User: The target is nicotinamide-nucleotide amidohydrolase PncC from Planctomycetaceae.

Target sequence: MLPEFLIQAATQVKGALTRQGQRLVLAESCTGGLVANLLTSLPGISEYFCGSAVVYRWDTKMKWLGVKPETLEEYTDVSIETACEMALGVLRQTPEASVAASITGHLGPDAPQQQDGVICIAVAMRTVPGFDSPPELFTVKTFQCDALMEEMPLDIQTGADFTLRQHRQLAAARQMLNLILSALEPSA

Starting minibinder: MLEEIARFTLPPDNNNPETVERFVKWIKRFFLDDGGYPKVKVVTFQEGDNVKIEARLFDDDDEELQ

Advisor: Every structure and binding effect discussed here is predicted by computation, not measured.

User: Round 1 makes the binder mutations E4H, F8R and D13N. On the target, E4 touches P134 near the like-charged E136, F8 packs against F138, and D13 grazes K141. What happens?

Advisor: A large predicted loss, so the starting design remains the incumbent, the best so far. No reliable pose emerges. Replacing an aromatic contact with a charge may be costly, but the mutations cannot be separated.

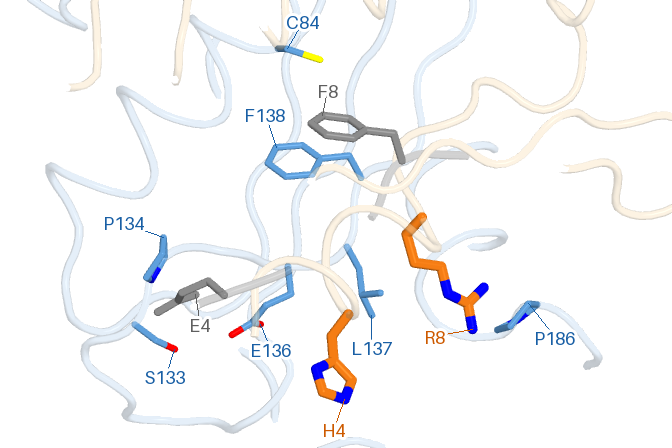
F8R and E4H overlaid on the earlier pose near target P134, E136 and F138, with old side chains gray, new ones orange and target residues blue. Each close-up shows one of several predicted models, with close polar atoms joined by dashes; the text counts only contacts that most of the models share.

User: Round 2 tries R7I and F8L. R7 pairs its backbone with target E136 and F138 and touches L137, while F8 meets F138.

Advisor: The predicted loss is large. I7 keeps the backbone bonds but leaves target L137, and L8 still meets F138. Binder T9 loses its bond to target V140, suggesting a looser pairing of strands.

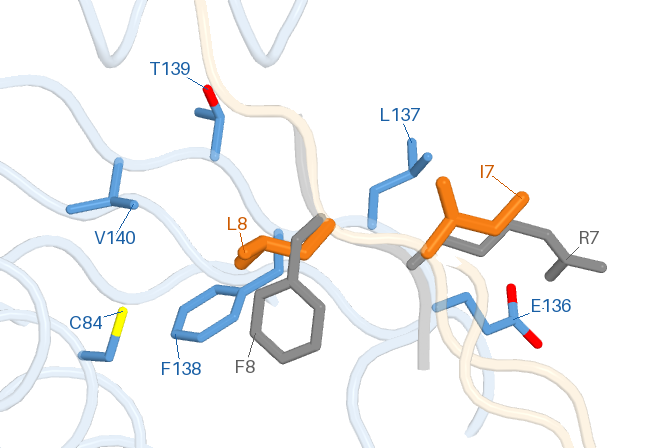
R7I and F8L beside target E136, L137 and F138.

User: Round 3 pairs F8W, at target F138, with T9S, where the backbone bonds to target F138 and V140.

Advisor: This gives a predicted loss. W8 still reaches target F138, but S9 drops the V140 bond. Serine favors strands less than threonine does, which may contribute.

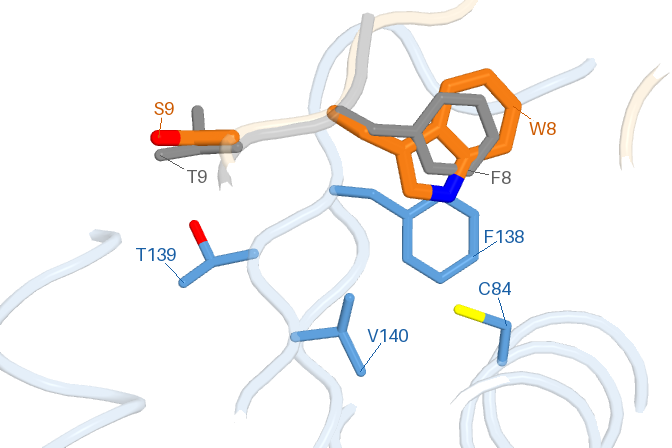
T9S and F8W near target F138 and V140.

User: What about E4D, L10K and R29V in round 4? On the target, E4 touches P134, L10 brushes I80 and V140, and R29 touches E70, hydrogen-bonds to T71 and salt-bridges E74.

Advisor: They bring a large predicted loss and no dependable pose. Valine cannot replace arginine's polar bonds, and lysine probably suits its greasy surroundings poorly.

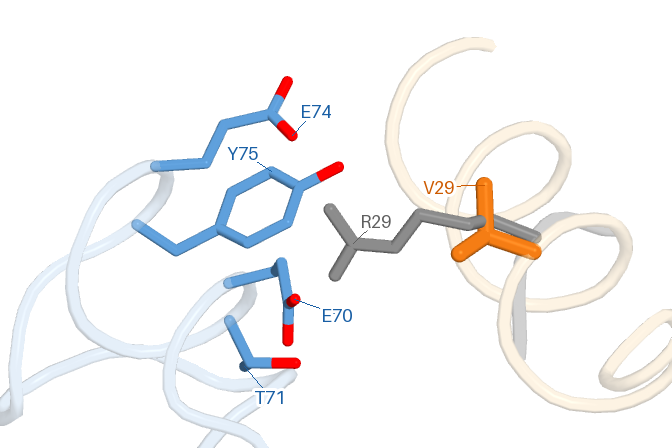
R29V near target E70, T71 and E74.

User: Round 5 tests N14W and W26I. N14 touches target K141 and hydrogen-bonds to T142. W26 lies against target Y75, E81, C84 and E85, bonding to E85.

Advisor: A large loss is predicted, with the binder's placement uncertain. Both hydrogen-bonding side chains change together, and either could matter.

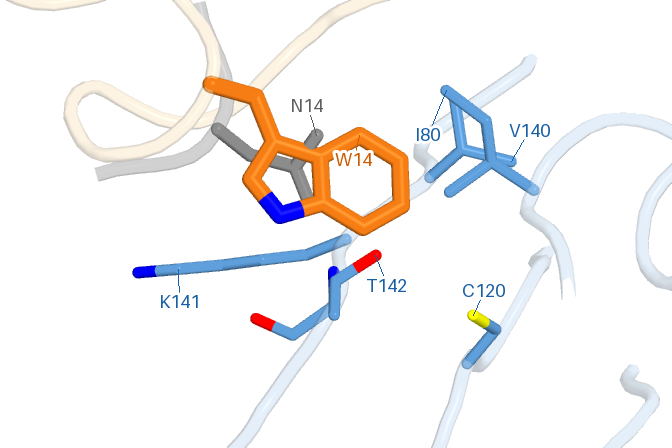
N14W overlaid on the earlier pose near target K141 and T142.

User: Round 6 has I5V and F23I. I5 grazes target E136, and F23 covers target I80, E81 and C84.

Advisor: The result is a large predicted loss. V5 skims target P134, and I23 retains only I80, probably lacking the ring's reach. Binder T9 also loses its bond to target V140.

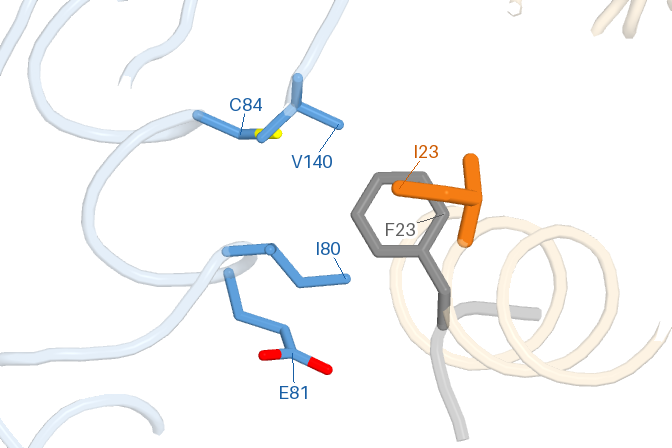
F23I beside target I80, E81 and C84.

User: Round 7 combines F23I, at that same patch, with E4D and F30M. E4 touches target P134, and F30 rests on target E85 and L88.

Advisor: It is a predicted loss. On the target, D4 keeps P134, M30 trades L88 for K68, and I23 again holds only I80. The repeat suggests that position 23 benefits from its ring, though F23I is never tested alone.

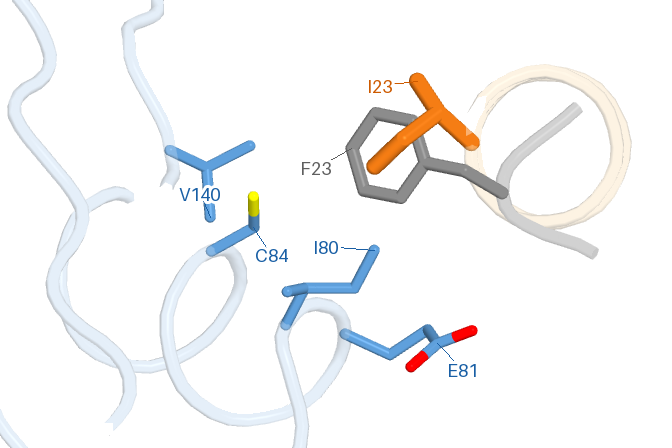
F23I near target I80, E81, C84 and V140.

User: Round 8 brings R7M, F8L and R22N. R7 and F8 line the target strand from E136 to F138, while R22 touches target Y75 and salt-bridges E81.

Advisor: Here the predicted loss is large. L8 keeps target F138, but M7 loses its backbone pairing, and N22 has just a backbone bond to target Y75. Both the strand and the helix appear less well anchored.

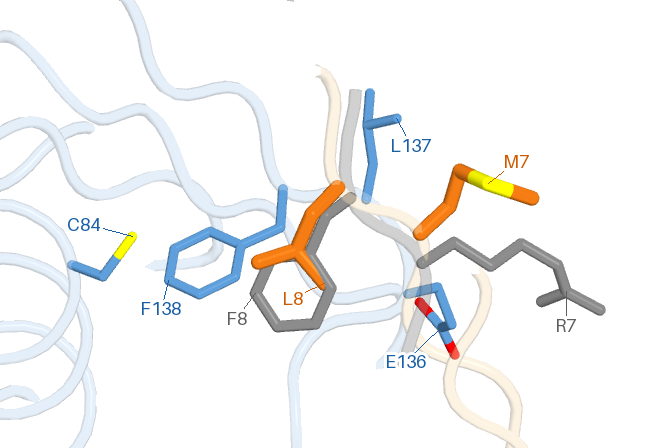
R7M and F8L along target E136, L137 and F138.

User: Round 9 is W26Y with D34S. W26 spans target Y75, E81, C84 and E85, and D34 touches target K68.

Advisor: The pair yields a large predicted loss. Without a trustworthy pose, contacts cannot show which mutation is responsible.

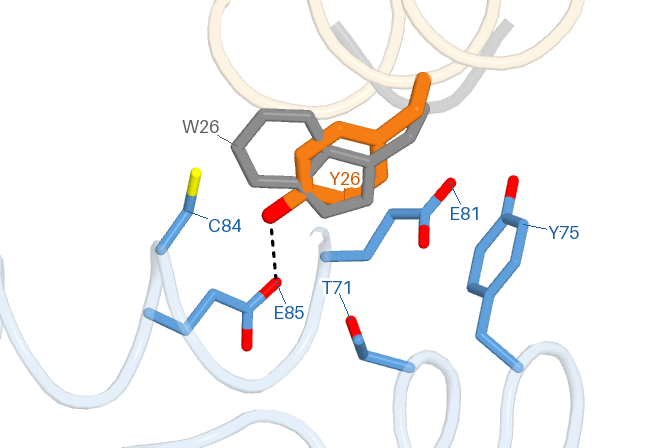
W26Y near target Y75, E81, C84 and E85.

User: And N14H with R22E in round 10? N14 bonds to target T142, and R22 meets target Y75 and E81.

Advisor: A large predicted loss follows. H14 keeps one hydrogen bond to target T142 but loses the one to its backbone. E22 gives up the salt bridge and sits near target E74, where the like charges probably repel.

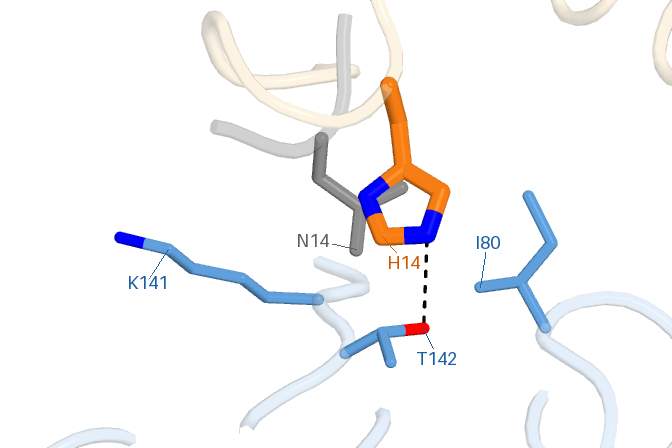
N14H beside target I80, K141 and T142.

User: Round 11 tries T9I and P11L. T9 pairs with the backbone of target F138 and V140, and P11, in the following loop, touches target K141.

Advisor: This is a predicted gain, and the variant becomes the incumbent. I9 keeps its bonds and adds packing against target L137. L11 touches target T139 and K141 and forms a backbone bond with V140. Leucine has the backbone NH that proline lacks, which plausibly extends the strand pairing.

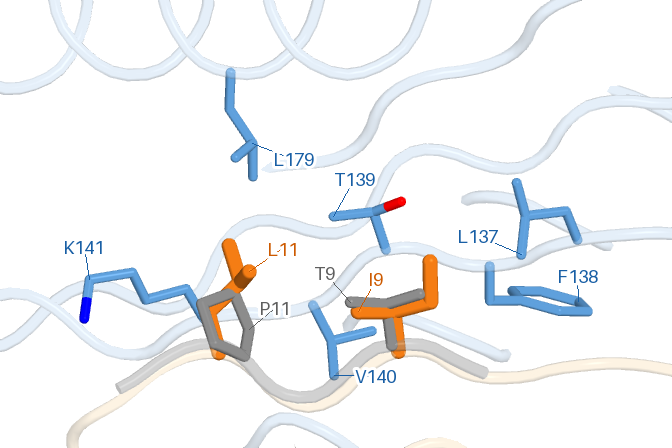
T9I and P11L along target L137, T139, V140 and K141.

User: Round 12 makes E4Q, P12S and N14S. On the target, E4 touches P134, P12's backbone bonds to K141, and N14 touches I80 and K141 while bonding to T142.

Advisor: The prediction is essentially unchanged, so the incumbent stays. Q4 adds a bond to the backbone of target P134, S12 only grazes K141, and S14 keeps the T142 bonds with less packing. These effects may cancel.

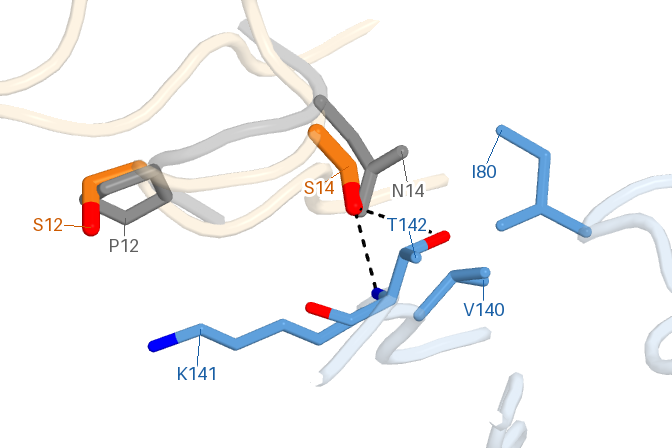
N14S and P12S near target K141 and T142.

User: Round 13 combines A6V, R7K and N14S. A6 skims target P135 and E136, R7 pairs with target E136 and F138 and touches L137, and N14 bonds to target T142.

Advisor: A predicted gain makes this the new incumbent. V6 now packs against target F138, K7 preserves the backbone pairing, and S14 touches I80 and bonds to the T142 backbone. Valine's added hydrophobic contact is a plausible cause, though it is not isolated.

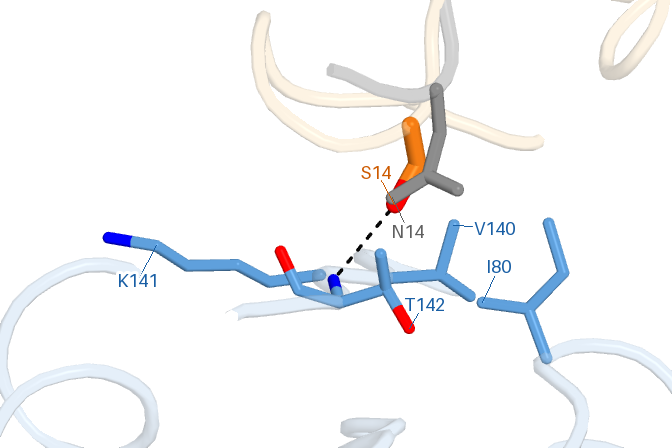
N14S beside target I80 and T142.

User: Round 14 tests L11N, R22Y and F23N. On the target, L11 engages T139, V140 and K141, R22 meets Y75, and F23 covers I80, E81 and C84.

Advisor: The predicted loss is large, and the binder shifts. N11 and Y22 find hydrogen bonds to target T142 and E81 respectively, but N11 leaves V140, N23 scarcely reaches I80, and binder W26 lets go of target E85. The new polar contacts apparently cannot make up for this.

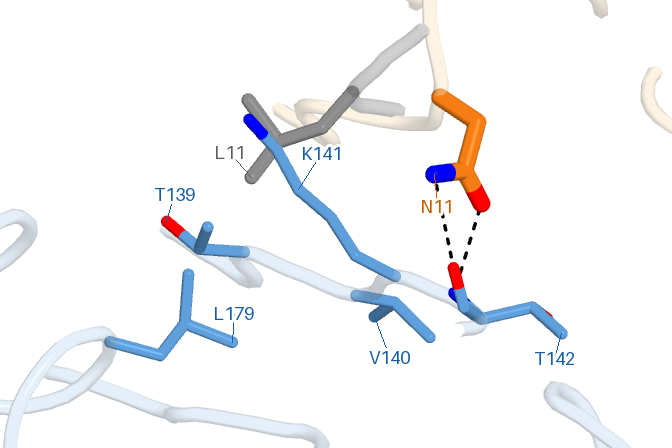
L11N near target T139, V140, K141 and T142.

User: Round 15 has E4Q and G35E. E4 now only brushes target P134, and G35, in the helix, has no lasting contact.

Advisor: They produce a predicted gain and are carried forward. Q4 packs against target P134 and bonds to the P135 backbone, while E35 salt-bridges target R92. E4Q was also in the neutral round 12, which hints at the salt bridge as the cause without proving it.

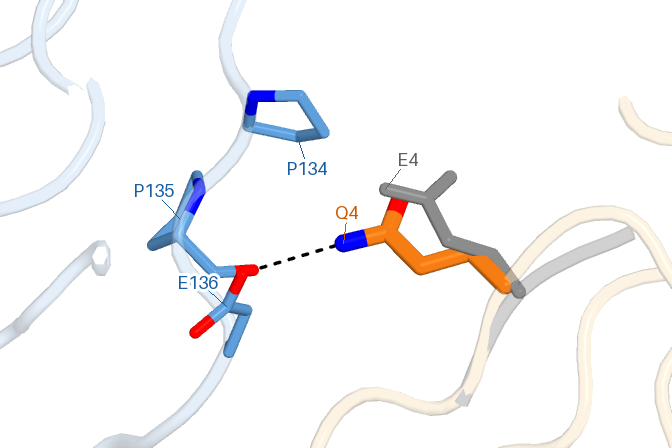
E4Q beside target P134, P135 and E136.

User: Round 16 tries V6L, L11D and S14P. On the target, V6 touches F138, L11 engages T139, V140 and K141, and S14 bonds to T142.

Advisor: That comes out as a predicted loss. L6 only skims the target, and P14, unable to donate hydrogen bonds, leaves T142. D11 salt-bridges target K141 but loses T139 and the V140 bond, probably a poor trade.

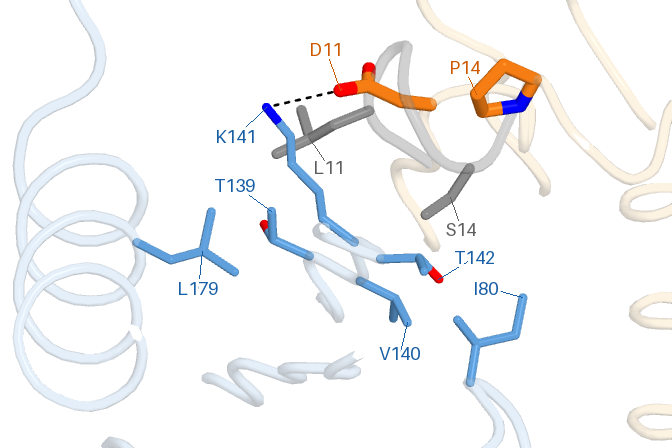
L11D and S14P near target V140, K141 and T142.

User: What of L11D, R22Y and F23L in round 17? L11 lies along target T139 to K141, R22 meets target Y75 and E81, and F23 covers target I80, E81 and C84.

Advisor: A large predicted loss, with no credible pose. Disturbing the strand pairing and the helix contacts together may leave too little to hold the binder.

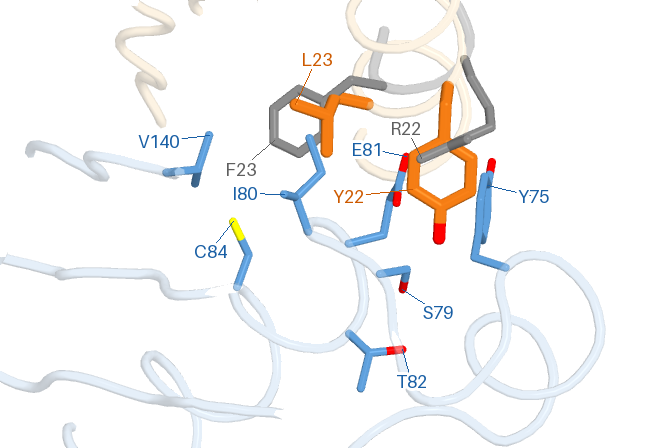
R22Y and F23L overlaid on the earlier pose near target Y75, I80, E81 and C84.

User: Round 18 pairs N16S with W26Y. N16 makes no stable contact, while W26 touches target Y75, E81, C84 and E85 and bonds to Y75 and E85.

Advisor: No real change is predicted, and the incumbent stands. S16 remains off the interface. Y26 loses target C84 and the Y75 bond but keeps the other packing and the E85 bond. Tyrosine thus seems tolerable here, so round 9 may reflect D34S or the earlier background.

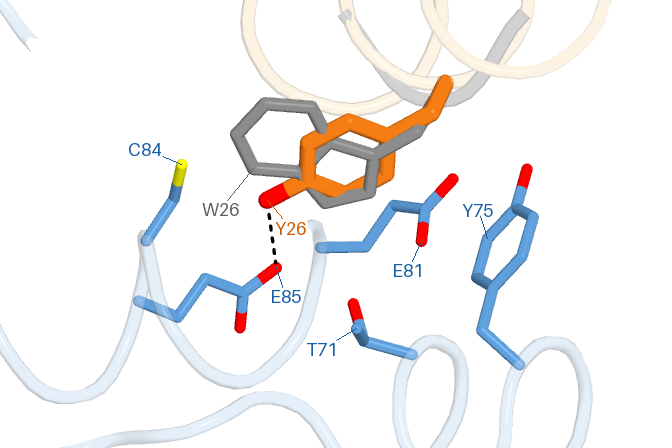
W26Y beside target Y75, E81, C84 and E85.

User: Which design is best overall, and what does this target want?

Advisor: The round 15 design, carrying E4Q, A6V, R7K, T9I, P11L, N14S and G35E, shows a large predicted gain over the start and a confidently modelled interface.

Its sequence: MLEQIVKFILLPDSNNPETVERFVKWIKRFFLDDEGYPKVKVVTFQEGDNVKIEARLFDDDDEELQ

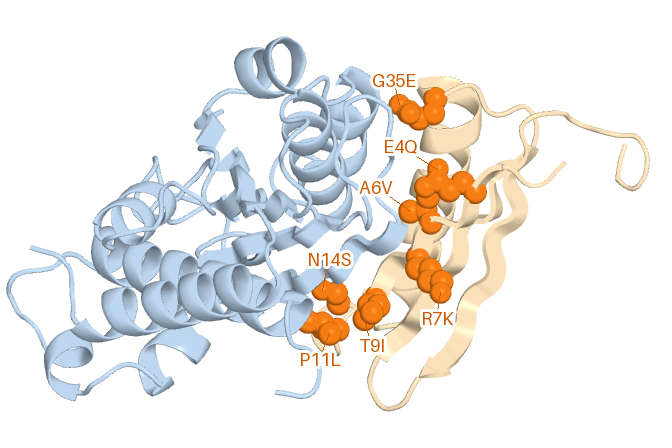
The final complex, with the target pale blue, the binder pale orange and changed side chains as orange spheres.

The predictions favor a binder strand whose positions 7, 9 and 11 pair with the backbone of target E136, F138 and V140. Hydrophobic V6, F8, I9 and L11 pack along it, and a small hydrogen-bonding residue at 14 reaches target T142.

On the binder's helix, they favor F23 against target I80, E81 and C84, tryptophan or possibly tyrosine at 26 bonding to target E85, and F30 against target L88. Binder R22, K25 and R29 complement target E74, E81 and E85, while binder E35 meets target R92.

Although mutations always came in groups, the predictions argue against proline at 11 or 14, short polar residues at 11, an acid at 22, removing the ring at 8 or 23, and anything that loosens the strand pairing.